The surface this antibody Fv covers on a putative bacterial pre-16S rRNA nuclease is made of a short stretch of strand, the loops beside it and several flanking helices. Every structure and binding outcome here is predicted by computation, and none is measured.

Target sequence: MRILGLDLGSKTIGVAVSDPLGFTAQGLTTVRRTNKEKDIAEIKKFCDEYDAKVIVIGLPKNMNGTIGPSGEIAMAFGKVIEEELNVEVKFWDERLTTVAAHKAMLEADLSRNKRKKIVDKVASTYILQGYLDMISRK

Starting design: VH: EVQLVESGGGLVQPGGSLRLSCAASGFTLLLYTIHWVRQAPGKGLEWVASINTLFRKTYYADSVKGRFTISADTSKNTAYLQMNSLRAEDTAVYYCARKDILNPDKGADYWGQGTLVTVSS VL: DIQMTQSPSSLSASVGDRVTITCRASQSFSYYLAWYQQKPGKAPKLLIYSATTLQSGVPSRFSGSRSGTDFTLTISSLQPEDFATYYCQQDGGVLWTFGQGTKVEIK

H: and L: mark the antibody's heavy and light chains, each numbered sequentially, and residues without a prefix belong to the target. Each design is compared with the working design, the best so far. Initially that is the starting antibody, which has no reliable modelled position on the target.

We begin with L:Ser30Gly + L:Gly92Asp, in CDR-L1 and CDR-L3, where neither original residue has a known partner. Carrying these substitutions, the modelled complex appears less stable. The binding position stays uncertain, so contacts cannot explain why.

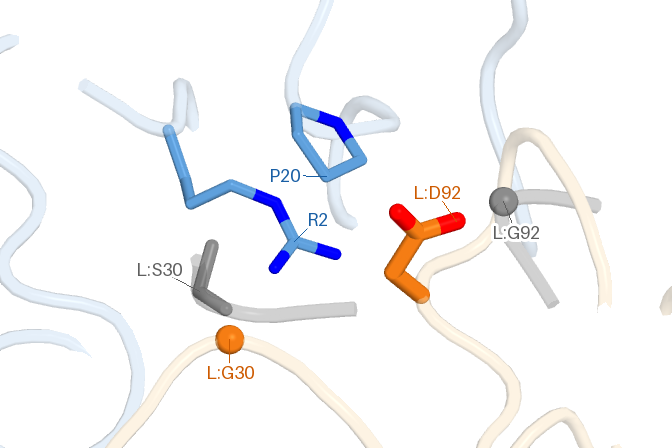
L:Gly92Asp and L:Ser30Gly near Arg2 and Pro20, with old side chains gray, new ones orange and target residues blue. The close-ups each come from a single predicted structure, whose polar contacts are dashed; only those that persist from model to model count as bonds in the text.

L:Ser30Ala + L:Val94Ala trims two side chains in the same loops, again with no established contacts. The prediction flags this pair as probably looser than the working design. There is still no dependable complex to interpret.

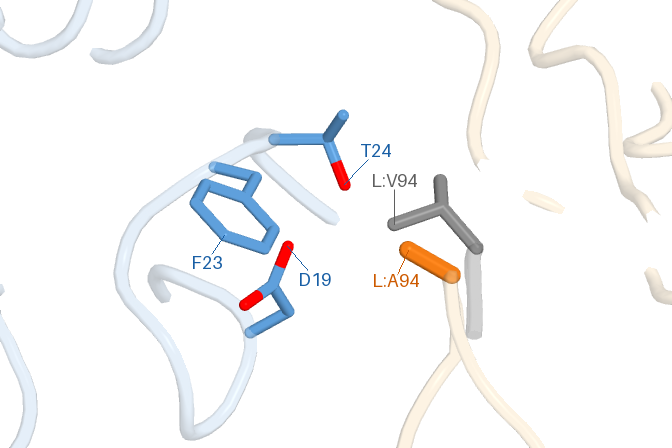
L:Val94Ala near Asp19, Phe23 and Thr24.

H:Leu54Phe + L:Tyr31Leu adds an aromatic ring to CDR-H2 and removes one from CDR-L1, at positions whose partners are unknown. The predicted interface is plausibly less stable. With the antibody's placement unresolved, the cause is unclear.

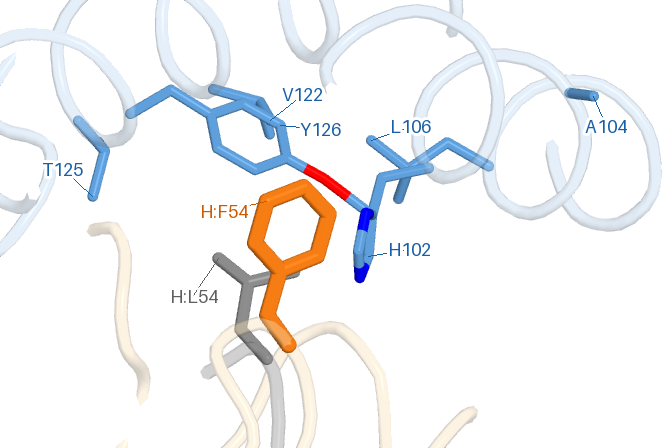
H:Leu54Phe near Val122, Thr125 and Tyr126.

H:Lys99Arg + L:Ser30Lys alters CDR-H3 and CDR-L1, still without contacts to go on. The pair is a predicted gain for binding and becomes the working design. H:Arg99 only grazes Gln26, while L:Lys30 forms a salt bridge with Asp51 and a backbone hydrogen bond to Arg2. The charge pairing may help locate the light chain, though the two substitutions share the credit.

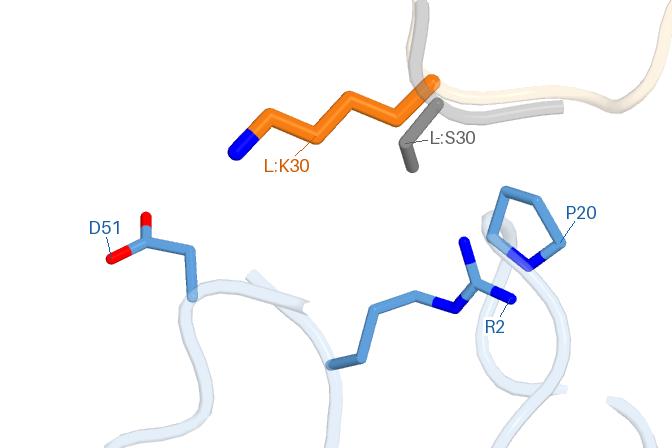
L:Ser30Lys with Arg2, Pro20 and Asp51.

H:Pro104Ala replaces a CDR-H3 proline resting against Gln26, Gly27 and Leu28 of the target strand. If tested, it is expected to come out far ahead, and it is carried forward. The alanine keeps contact with Gln26, and both it and H:Asn103 now make backbone-to-backbone hydrogen bonds with Gly27. Proline has no amide hydrogen and restricts the backbone, so removing it probably lets the loop pair with the strand.

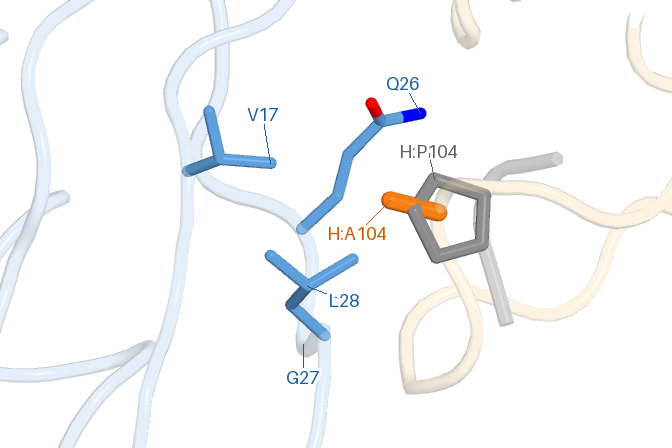
H:Pro104Ala with Val17, Gln26, Gly27 and Leu28.

In L:Tyr31Ile + L:Leu95Arg, the tyrosine has no consistent partner, while the CDR-L3 leucine lies against Leu21 and Phe23. With both changes, the modelled complex appears about as stable, and the working design stays. L:Ile31 also finds no steady partner, and L:Arg95 keeps only Leu21. New contacts from L:Lys30 to Glu49 and Tyr50 may offset the loss of Phe23.

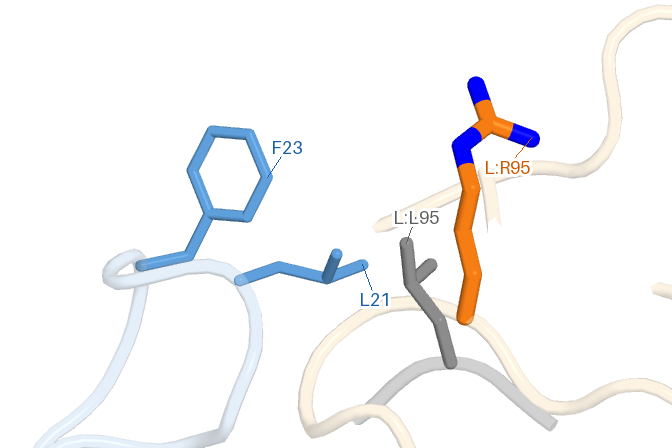
L:Leu95Arg with Leu21 and Phe23.

H:Ala104Asn enlarges the alanine that touches Gln26 and bonds to Gly27. The prediction marks it as probably much looser. Asparagine retains the backbone bond and adds contacts with Val17 and Leu28, but H:Asn103 loses its own bond to Gly27. A larger, polar side chain beside these hydrophobic residues likely disturbs the pairing, a reminder that more contact need not mean a better fit.

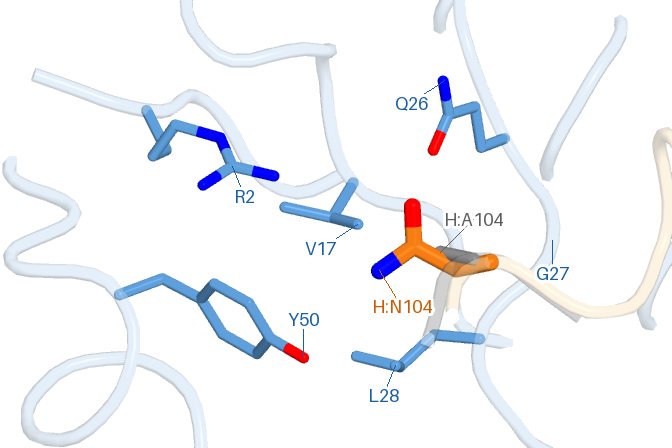
H:Ala104Asn with Val17, Gln26, Gly27 and Leu28.

H:Asn103Val + L:Gly93Ile changes an asparagine hydrogen-bonded to the Gly27 backbone and to Lys121, and a CDR-L3 glycine that just brushes Gln26. The computed interface is plausibly far less stable. H:Val103 makes neither bond. L:Ile93 reaches Asp19, Pro20 and Leu21, while L:Val94 leaves Phe23. Either the lost bonds or the new bulk could be responsible.

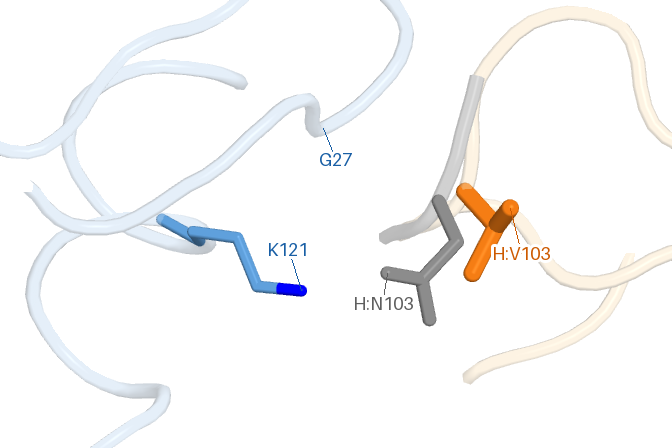
H:Asn103Val with Gly27 and Lys121.

H:Phe55His + L:Tyr32Glu replaces two aromatics. The CDR-H2 phenylalanine sits against the helical residues Thr125, Tyr126 and Gln129, and the CDR-L1 tyrosine touches Pro20 and hydrogen-bonds to Arg2. This is a computed gain for binding, and both substitutions join the working design. H:His55 preserves the packing, adds Ala25 and hydrogen-bonds to Thr125 and Gln129. L:Glu32 keeps Pro20 and forms a salt bridge with Arg2. Each seems better matched to its polar neighbours, though neither is tried alone.

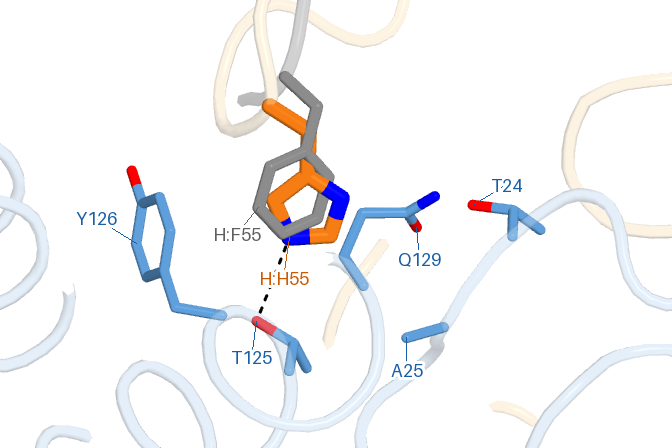
H:Phe55His with Ala25, Thr125, Tyr126 and Gln129.

L:Phe29Ile + L:Lys30Leu changes a ring lying on Pro20 and a lysine that now hydrogen-bonds to the Glu49 backbone. In a test, the prediction is that it would fall behind the working design. L:Leu30 touches Arg2 and Tyr50 but cannot supply that side-chain bond, and L:Ile29 has no steady partner. L:Tyr31 also loses Glu49 and Tyr50, and L:Glu32 loses Pro20, suggesting that much of CDR-L1 loosens.

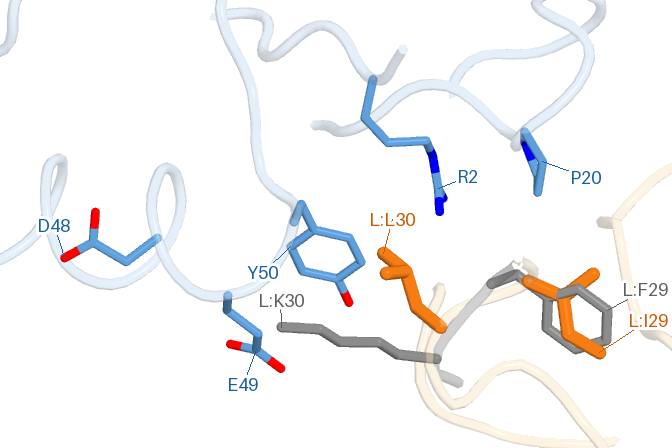
L:Lys30Leu and L:Phe29Ile with Arg2, Pro20, Glu49 and Tyr50.

H:Leu54Ile + H:Leu102Arg alters two leucines facing one helix. H:Leu54 contacts Val122 and Tyr126, with a backbone hydrogen bond to the latter. H:Leu102, in CDR-H3, nestles against Ile118, Lys121 and Val122, with a backbone bond to Lys121. Carrying the pair, the modelled complex appears far less stable. H:Ile54 retains only its packing on Tyr126, and H:Arg102 puts positive charge beside Lys121. Repulsion and poorer packing may both contribute.

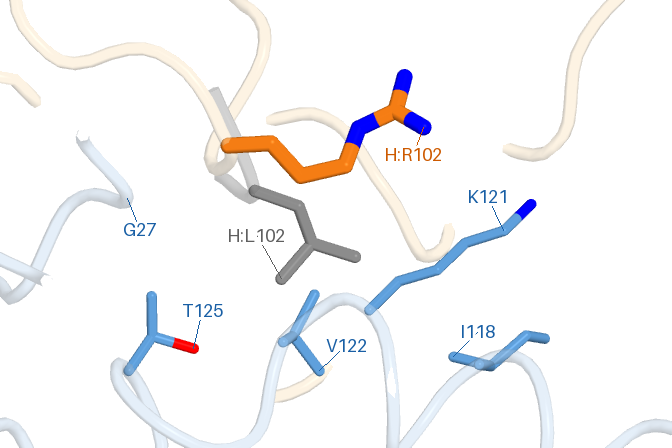
H:Leu102Arg with Ile118, Lys121 and Val122.

H:Leu102Asn + L:Lys30Ser swaps that same helix-facing leucine for a neutral polar residue and shortens the lysine bonded to Glu49. The prediction flags it as probably much looser. H:Asn102 merely skims the helix and strand, and L:Ser30 only grazes Arg2. Position H:102 seems to need hydrophobic bulk, but the missing lysine could also account for the drop.

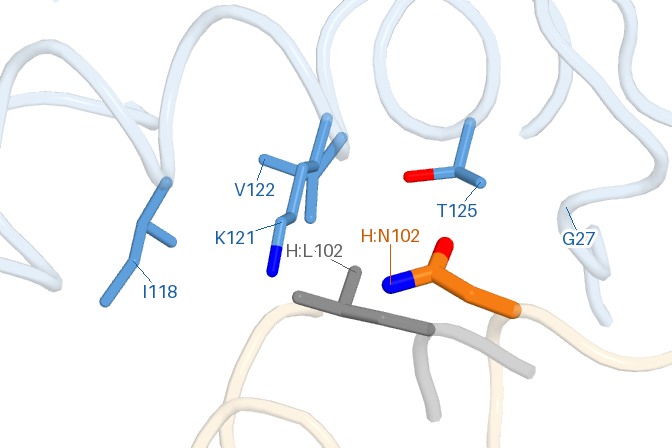
H:Leu102Asn with Gly27, Ile118, Lys121, Val122 and Thr125.

H:Leu54Ile + L:Tyr31Phe reshapes the leucine on Val122 and Tyr126 and removes the hydroxyl from the ring against Glu49 and Tyr50. The predicted interface is plausibly much less stable. L:Phe31 keeps both partners. H:Ile54 keeps its Tyr126 contacts but trades Val122 for target Ala104, and L:Phe29 loses Pro20. Both isoleucine designs lose the contact between H:54 and Val122, hinting that branching near the backbone fits poorly, although these modest shifts do not fully explain so large an effect.

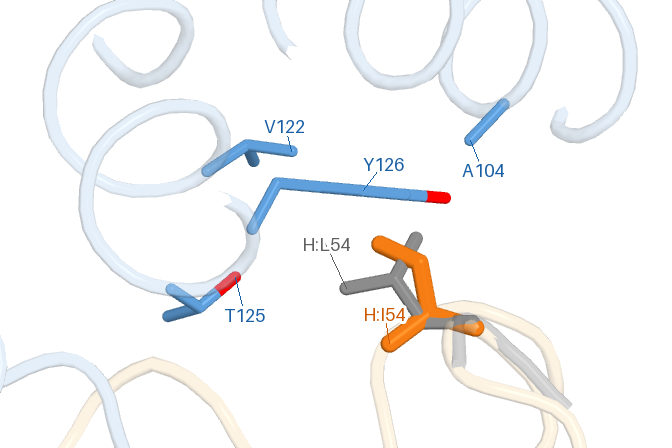
H:Leu54Ile with Ala104, Val122, Thr125 and Tyr126.

H:Ala104Pro + L:Lys30Ser restores two starting residues, replacing the alanine bonded to Gly27 and the lysine bonded to Glu49. It is a large predicted loss for binding. Proline lies against Val17, Gln26 and Leu28 without the backbone bond, and serine scarcely reaches Arg2 and Pro20. This agrees with the earlier benefit of alanine alone, though the serine may add to the cost.

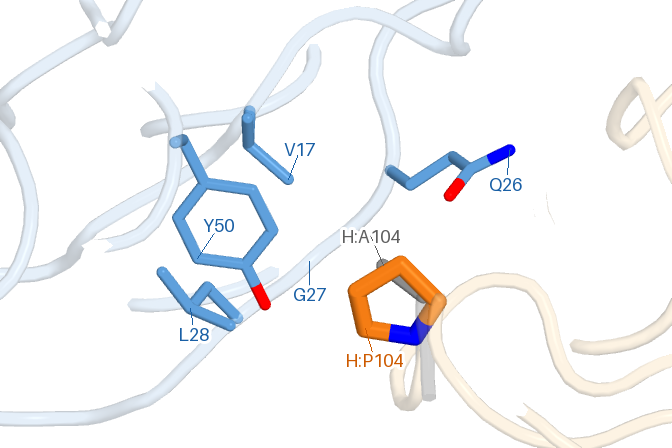
H:Ala104Pro with Val17, Gln26, Gly27 and Leu28.

H:Asn52His enlarges a CDR-H2 residue that makes only glancing contact with Thr24. If tested, it is expected to finish behind the working design. Histidine packs against Thr24 and H:Arg56 gains a salt bridge with Glu107, while L:Phe29 loses Pro20. These contacts give no clear reason for the decline.

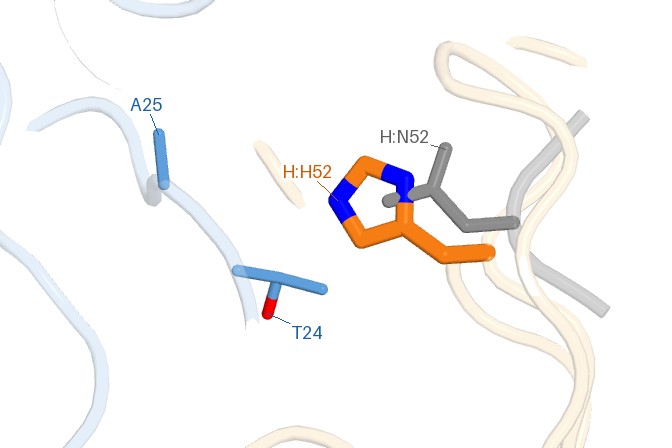
H:Asn52His with Thr24 and Ala25.

The best design overall therefore carries H:Phe55His + H:Lys99Arg + H:Pro104Ala + L:Ser30Lys + L:Tyr32Glu. It is predicted to bind far better than the start, with a confidently modelled interface.

Final design: VH: EVQLVESGGGLVQPGGSLRLSCAASGFTLLLYTIHWVRQAPGKGLEWVASINTLHRKTYYADSVKGRFTISADTSKNTAYLQMNSLRAEDTAVYYCARRDILNADKGADYWGQGTLVTVSS VL: DIQMTQSPSSLSASVGDRVTITCRASQSFKYELAWYQQKPGKAPKLLIYSATTLQSGVPSRFSGSRSGTDFTLTISSLQPEDFATYYCQQDGGVLWTFGQGTKVEIK

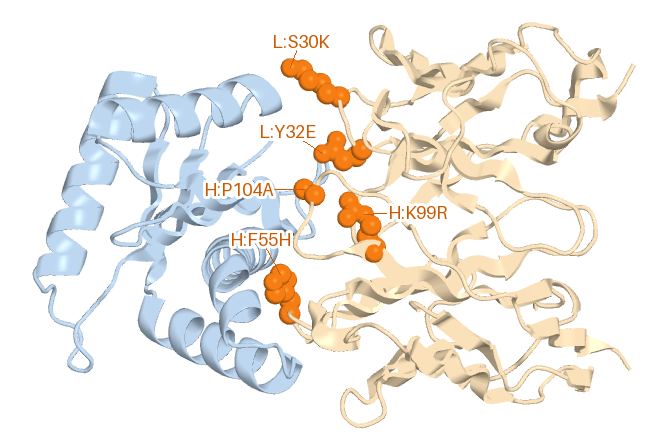
The whole final complex, with the target pale blue, the binder pale orange and side chains that differ from the start as orange spheres.

For this target, the predictions favor a CDR-H3 whose backbone pairs with Gly27, here through H:Ile101, H:Asn103 and H:Ala104. The clearest evidence is at H:104, which suits a small residue with a free backbone amide.

Other preferences come from paired substitutions and are less certain. The helix surface of Ile118, Val122 and Tyr126 suits leucines at H:102 and H:54, while Thr125 and Gln129 suit a hydrogen-bonding ring at H:55. On the light chain, the models favor an aromatic at L:29 against Pro20, lysine at L:30 near Glu49 and an acid at L:32 facing Arg2. H:Leu30 on the helix around Ala108 and the salt bridge from H:Lys57 to Asp133 also feature in the modelled interface, but are never varied.

The predictions argue against proline or asparagine at H:104 and histidine at H:52. More tentatively, they disfavor valine at H:103 together with bulk at L:93, isoleucine at H:54, and a polar or positive side chain at H:102 beside Lys121.